User: The target is a CHAD domain-containing protein from Geobacteraceae.

Target sequence: MKQEDVLHSDVINYFSTEFTALEERLKSGRLEDYRERVLVSRKIAEAVHLLSPYVRSDPRARHLVRNAEALKKELLSVRALIARQLLQKDKQSLLQAILTRKKVRRSDDLAG

Starting nanobody: QLQLVESGGGLVQAGGSLRLSCTASGRTGNMGWFRQGPGKEREFVALISGDGGPAYYADSVKGRFTISRDNAKNTLYLQMNSLKSEDTAVYYCAASLSSFNFNEGSYYWGKGTRVTVSS

Modelled complex:
């Protein structure tokens, strides 16, 4: 095992642990506040940037970045927040999300 | 409790190929293969992400083994080509519920499937 591979492993292990904890918070409903989701998504973006030197040479870094981008998308998704609040009825959640998008668009037109 | 069941082990001649399968009882994040040869510690073989994206391999198997998964079937595969006698081991399927976890101490484990490579 090369010395460089060991250094990459330390960086990989650090972000693996951090992202695992964030994923668990989301799954357990402890990342539902919109302001906190935005702050966490910014921390994820910074972590992705710090991982970027390793992405070409280390498949674990590629794995972390790919899944972290998906997590960031989920944190920032208004549709996902609406669906979670409506709970358990995906068809009802879809209808409400459609109505919310139409309402937001109309309000933006009137208020300028 | 996540359950993992391996299959596909057996006896194969050196230079031959074998495909292992592992079926999970539910959705998983990272999944991988580990092996334990006679009188040796268990060692990492390969790991693949939950979305079937990047895989990584132990140096001893790079270019010979391919890990893949079919998430519709909750099934992990290991295609083993150009088998050598040193590949003789019990092969274990491992999984995490996390899409980010590389810490094998927290994985769920199958019971293993035996692969024997004869000279």
């Amino acid at each position: 095992m090369k010395q460089e591979d060991v250094l990459h492993s330390d960086v990989i292990n650090y972000f693996s642990t951090e992202f695992t904890a964030l994923e668990e918070r989301l799954k357990s409903g402890r990342l539902e506040d919109y302001r906190e989701r935005v702050l966490v998504s910014r921390k994820i973006a910074e972590a992705v940037h710090l991982l970027s030197p390793y992405v070409r040479s280390d498949p674990r870094a590629r794995h972390l970045v790919r899944n972290a981008e998906a997590l960031k998308k989920e944190l920032l998704s208004v549709r996902a927040l609406i669906a979670r609040q409506l709970l358990q009825k995906d068809k009802q959640s879809l209808l409400q999300a459609i109505l919310t998008r139409k309402k937001v668009r109309r309000s933006d037109d009137l208020a300028g | 409790q996540l359950q993992l069941v391996e299959s596909g082990g057996g006896l194969v001649q050196a230079g031959g190929s074998l495909r292992l399968s592992c079926t999970a009882s539910g959705r998983t994040g990272n999944m991988g293969w580990f092996r334990q040869g006679p009188g040796k510690e268990r060692e990492f073989v390969a790991l693949i992400s939950g979305d079937g994206g990047p895989a990584y391999y132990a140096d001893s198997v790079k270019g010979r083994f391919t890990i893949s998964r079919d998430n519709a079937k909750n099934t992990l595969y290991l295609q083993m080509n150009s088998l050598k006698s040193e590949d003789t081991a019990v092969y274990y399927c491992a999984a995490s519920l996390s899409s980010f976890n590389f810490n094998e101490g927290s994985y769920y484990w199958g019971k293993g499937t035996r692969v024997t490579v004869s000279s």

Reply: Every structure and effect on binding here is computed by a predictive model, not measured.

User: What does S49→G/P54→S do to the starting nanobody?

Reply: It gives a far better predicted binder, which becomes the reference, the design to beat. Binder P54 only rests against target R66, whereas S54 keeps that contact and also touches and hydrogen-bonds to target H63. G49 mostly gives up the serine's contact with H63, and binder S99 loses a hydrogen bond to target E23. Glycine may make room for the new arrangement around H63, but neither edit can be credited alone.

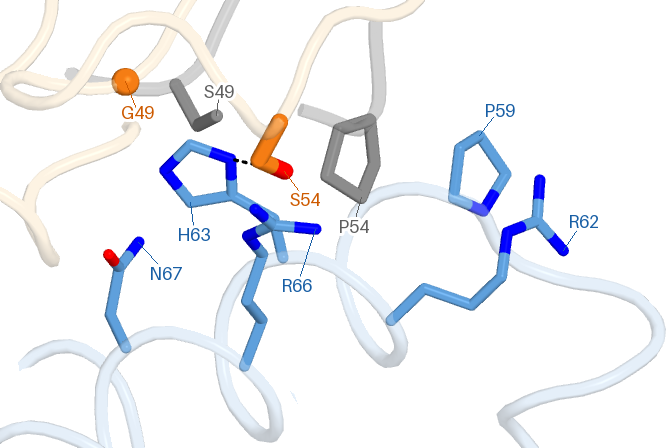
S49→G/P54→S near target H63 and R66, with old side chains gray, new ones orange and target residues blue. The close-ups each come from a single predicted structure, whose polar contacts are dashed; the text follows the consensus of the predictions, so the two can differ.

User: With those carried forward, what about Y56→I/F102→V?

Reply: This design is predicted to bind worse. Binder I56 keeps the tyrosine's contacts with target P59 and R60 and adds H63. Binder V102 still meets target R60 and H63 but loses the phenylalanine's reach to I12 and L64. Valine may be too short for that hydrophobic patch, though either edit could be responsible.

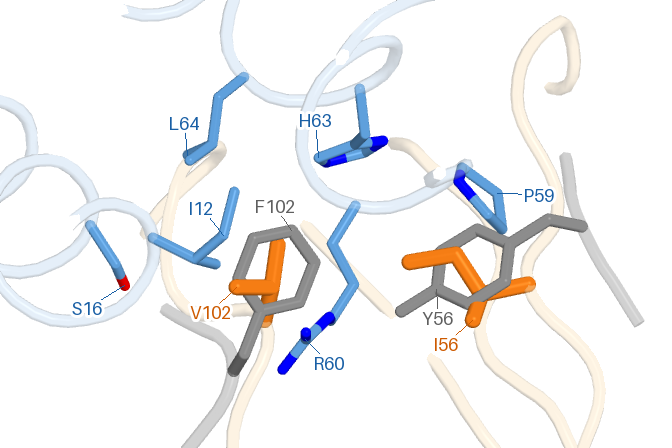
Y56→I/F102→V with target I12, P59, R60, H63 and L64.

User: And S99→N?

Reply: It is superior by the score and becomes the reference. Binder S99 bonds through its backbone to target E23, H63 and N67. Asparagine trades the N67 bond for packing against that residue and adds a side-chain hydrogen bond to E23. Its longer amide plausibly suits this polar spot by reaching the carboxylate while lying against N67.

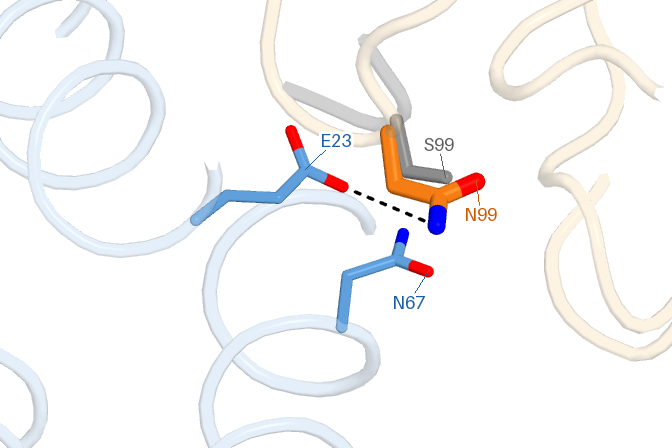
S99→N beside target E23 and N67.

User: How does Y56→L/S98→K compare?

Reply: It is a far poorer predicted binder, and the model cannot place it reliably. In the reference, binder Y56 lies against target P59, R60 and H63, while binder S98 hydrogen-bonds to target T20 and E23. Lysine may be too long to replace that small hydroxyl, but its effect is not isolated.

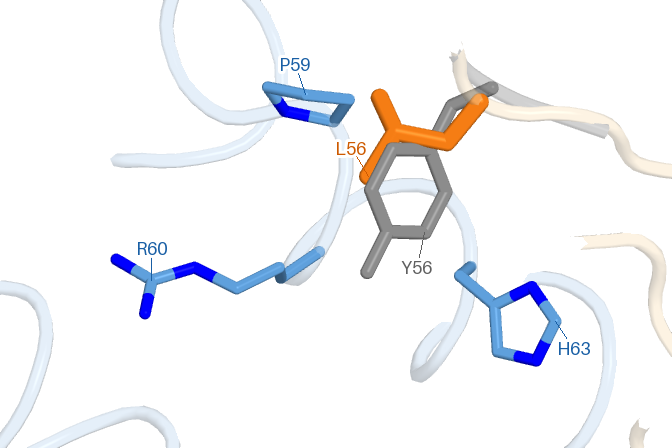
Y56→L overlaid on the reference pose, near target P59, R60 and H63.

User: What happens with G105→S?

Reply: Predicted binding is about the same, so the reference stays. Neither glycine nor serine at binder position 105 makes a steady target contact, which probably explains the indifference.

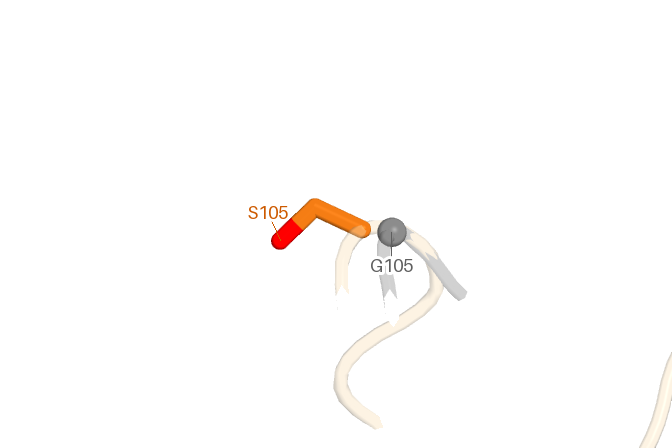
G105→S, with no target residue close enough to draw.

User: What about I48→H/Y56→L?

Reply: The design is inferior by the score. Binder I48 only grazes target H63, and H48 has no steady contact. Binder L56 holds on to target P59 and R60 but loses H63. Binder D51 also loses its salt bridge to target R66, and binder F102 its contact with target I12. The missing tyrosine ring could matter, as could a polar histidine in a normally hydrophobic framework position.

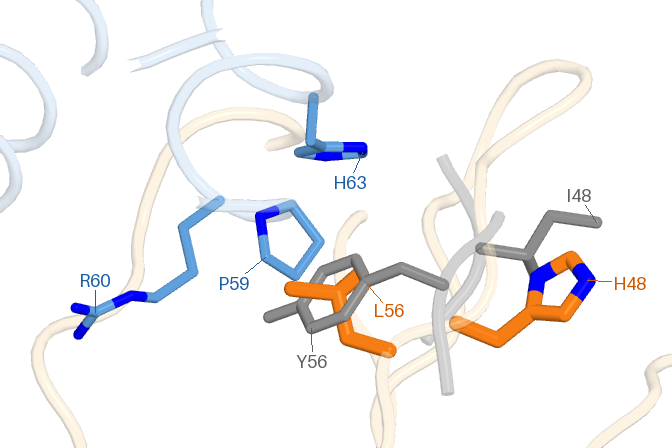
I48→H/Y56→L with target P59, R60 and H63.

User: And L47→G/F100→Y?

Reply: It is predicted to bind far worse, with no dependable placement on the target. In the reference, binder L47 just brushes target H63, while binder F100 nestles among target F19, T20, E23, L64, N67, A68 and L71. That largely hydrophobic pocket may not accommodate an added hydroxyl, although glycine could also unsettle the framework.

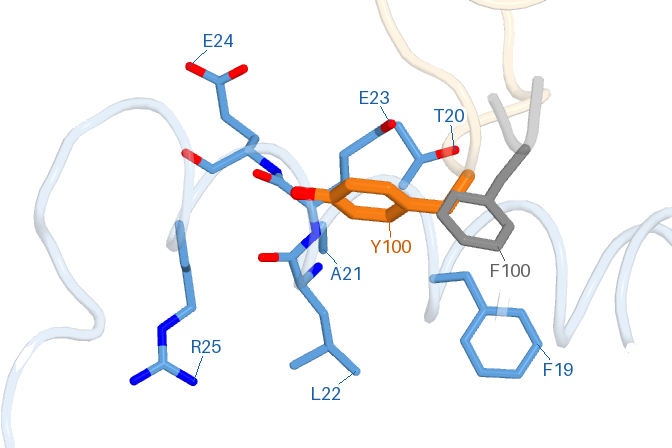
F100→Y overlaid on the reference pose, near target F19, T20 and E23.

User: How does N30→Y/Y56→M fare?

Reply: By the score, it is far inferior. Binder N30 hydrogen-bonds to target H63, whereas Y30 merely leans on it. Binder M56 retains target P59 and R60 but drops H63. At target T20, a hydrogen bond from binder S98 disappears and a backbone bond from binder N101 appears. Both edits remove an interaction with H63, a possible source of the loss.

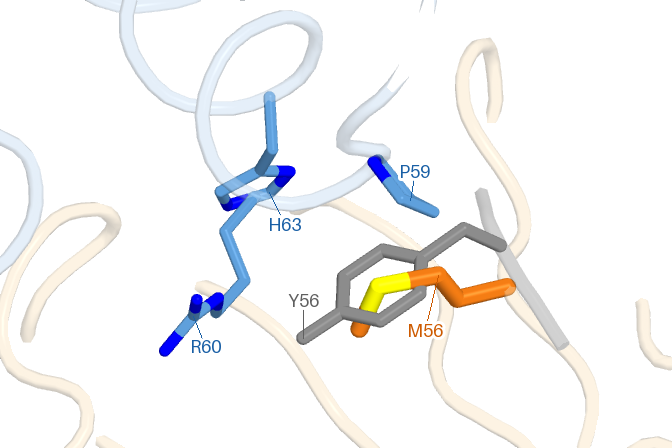
Y56→M beside target P59, R60 and H63.

User: What does Y56→R/F102→W do?

Reply: It makes a far poorer predicted binder whose position is too uncertain to read contacts from. Binder Y56 and F102 both touch target R60 and H63 in the reference. Arginine would bring a positive charge near R60, and tryptophan might crowd the site, so either could be at fault.

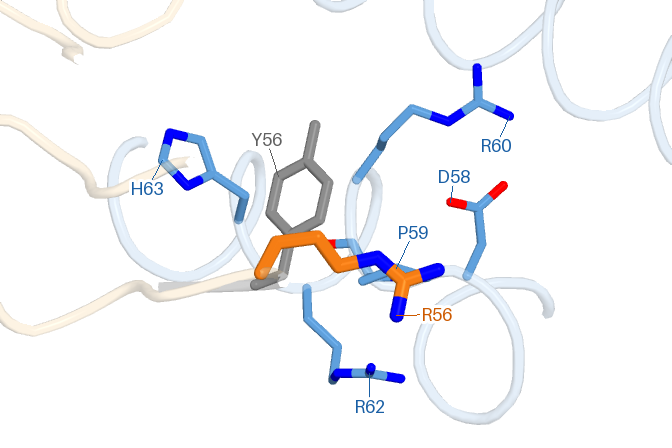
Y56→R overlaid on the reference pose, near target P59, R60 and H63.

User: What about N99→S/N101→G?

Reply: This pair is predicted to bind far worse. Binder S99 still hydrogen-bonds to target E23, but a backbone bond replaces the packing against target N67. Binder position 101 only skims target S16 and T20 either way. Among other shifts, binder D51 loses its salt bridge to target R66, and binder F100 its contact with T20. The earlier comparison already favors asparagine over serine, and glycine may additionally loosen the loop.

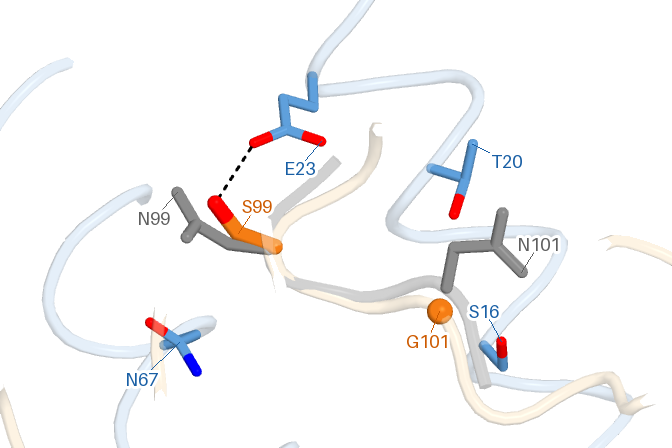
N99→S/N101→G with target S16, T20, E23 and N67.

User: And N99→T alone?

Reply: It is far inferior by the score. Like serine, binder T99 hydrogen-bonds to target E23 and meets target N67 through a backbone bond instead of packing. Contact with target T20 passes from binder F100 to binder S98. Threonine's branching near the backbone may distort the loop, but these modest shifts do not fully explain so large a drop.

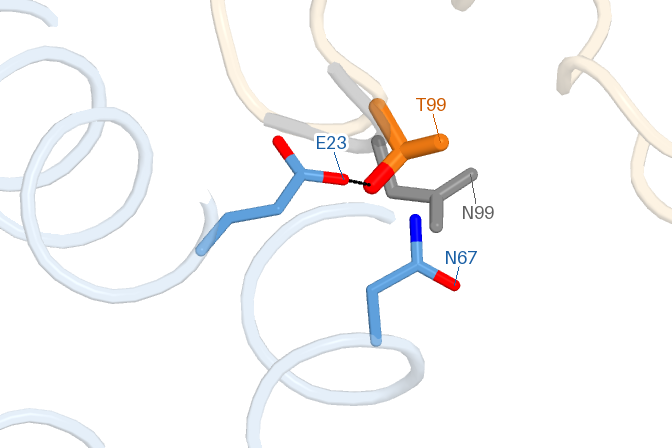
N99→T beside target E23 and N67.

User: How does S98→K/F100→H compare?

Reply: It is a far poorer predicted binder, and no trustworthy complex emerges. The edits remove the binder hydroxyl that bonds to target T20 and E23, and put a more polar ring where binder F100 meets target F19, L64 and L71. Both could be costly, and their shares cannot be separated.

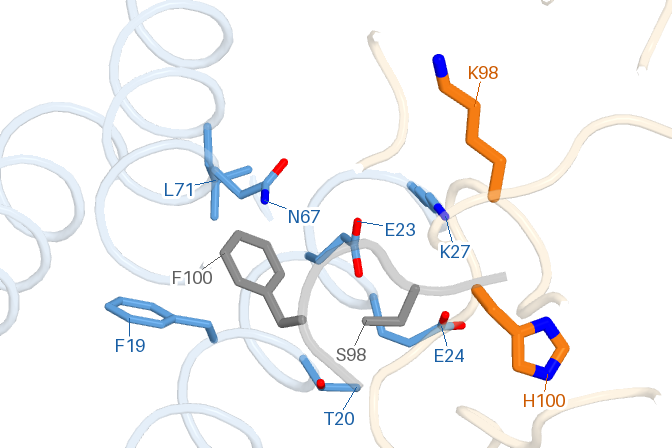
S98→K/F100→H overlaid on the reference pose, near target F19, T20, E23 and L71.

User: What happens with N99→F?

Reply: The design is predicted to bind worse. Binder F99 preserves the backbone bonds to target E23 and H63 and still lies against target N67. Its ring cannot make asparagine's side-chain hydrogen bond to E23, which is the likely cost.

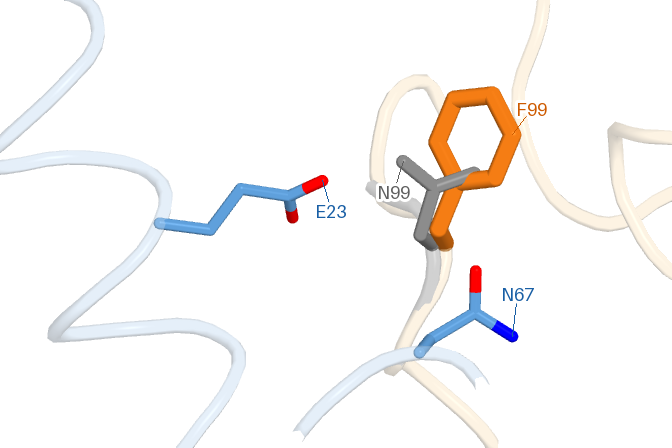
N99→F beside target E23 and N67.

User: And F102→Q?

Reply: That is far inferior by the score, and the model finds no convincing pose. Binder F102 contacts target I12, R60, H63 and L64 in the reference. Since this edit stands alone, it suggests that a polar amide is a poor match for that partly hydrophobic surface.

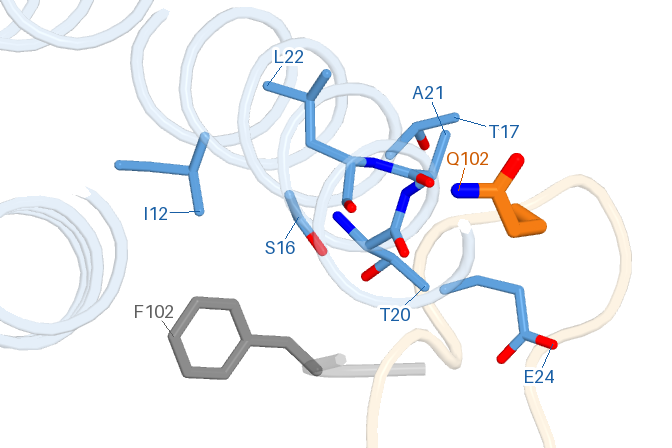
F102→Q overlaid on the reference pose, near target I12, S16 and T20.

User: What about N99→Y?

Reply: It is a poorer predicted binder. Like phenylalanine, binder Y99 keeps the backbone bonds and the contact with target N67 but lacks the side-chain bond to target E23, despite its hydroxyl. Binder F100 also slips away from target T20. A ring apparently fits here without replacing the amide's chemistry.

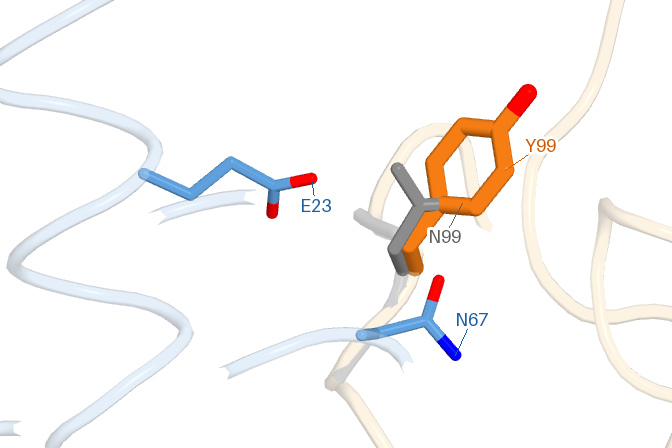
N99→Y beside target E23 and N67.

User: How does F102→L fare?

Reply: It is predicted to bind better and becomes the reference. Binder L102 keeps target R60 and L64, gives up I12 and H63, and now rests against target S16 with a backbone hydrogen bond to it. Binder N101 gains a backbone bond to target T20, and binder L47 settles against target H63. Leucine may let the loop sit closer while remaining hydrophobic and, unlike valine, long enough to reach L64.

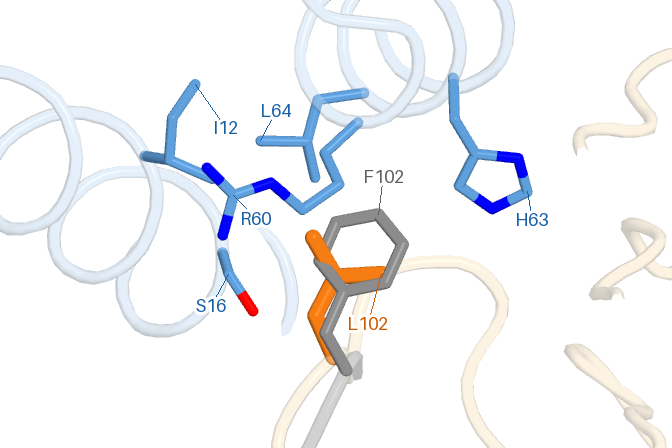
F102→L with target I12, S16, R60, H63 and L64.

User: From there, what does L102→D do?

Reply: The result is a far poorer predicted binder that cannot be positioned with confidence. Binder L102 sits against target S16, R60 and L64. Aspartate could in principle pair with R60, but burying a charge beside L64 probably costs more, consistent with the glutamine result.

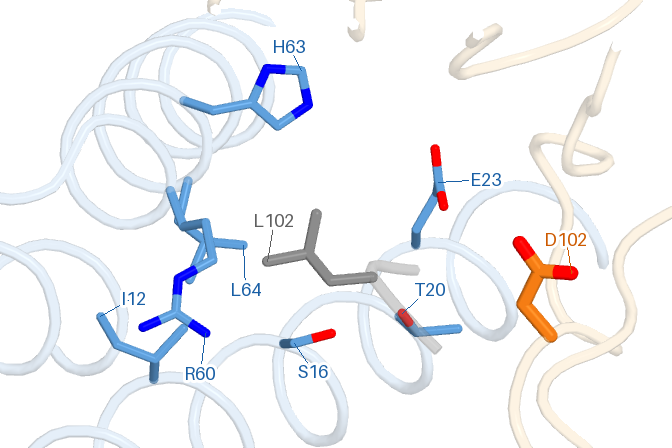
L102→D overlaid on the reference pose, near target S16, R60 and L64.

User: And L97→F?

Reply: It is about level by the score, so leucine stays. Either residue at binder position 97 bonds to target K27 through its backbone, which presumably makes the side chain less important.

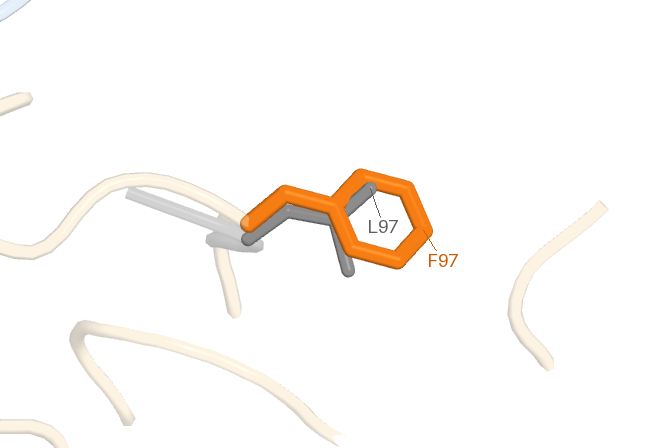
L97→F, with no target residue close enough to draw.

User: Which design is best overall?

Reply: The one carrying S49→G/P54→S/S99→N/F102→L. It is predicted to bind far better than the start, with a confidently modelled interface.

Its sequence: QLQLVESGGGLVQAGGSLRLSCTASGRTGNMGWFRQGPGKEREFVALIGGDGGSAYYADSVKGRFTISRDNAKNTLYLQMNSLKSEDTAVYYCAASLSNFNLNEGSYYWGKGTRVTVSS

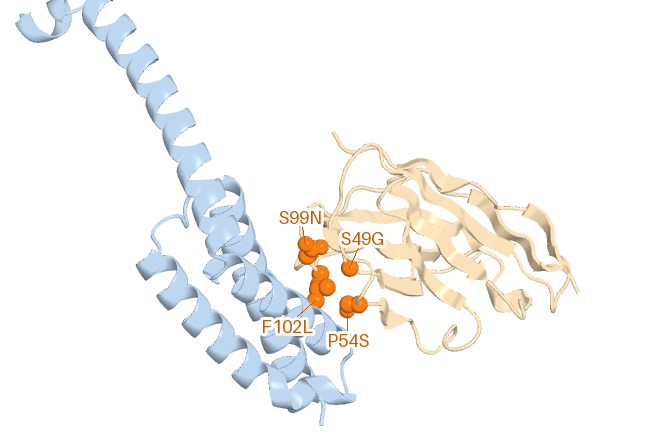
The whole final complex, with the target pale blue, the binder pale orange and side chains that differ from the start as orange spheres.

User: What does this target want from a binder?

Reply: The predictions favor hydrophobic side chains against the target's helices, bordered by hydrogen bonds. Binder F100 fills the pocket around target F19, L64, A68 and L71, and leucine does best of the residues tried at binder position 102. Alongside them, compact polar binder residues serve target E23: S98, which also bonds to target T20, and N99.

Around target H63, the favored binder has hydrogen-bonding N30 and S54, the latter tested only together with G49, while Y56 covers target P59, R60 and H63. Binder positions 97 and 105 tolerate the edits tried.

The predictions argue against polar or charged residues at binder position 102, and against serine, threonine or aromatic rings at 99. Designs replacing binder N30, Y56, S98 or F100 also fare worse, though always with another edit present, so keeping those residues is the cautious choice.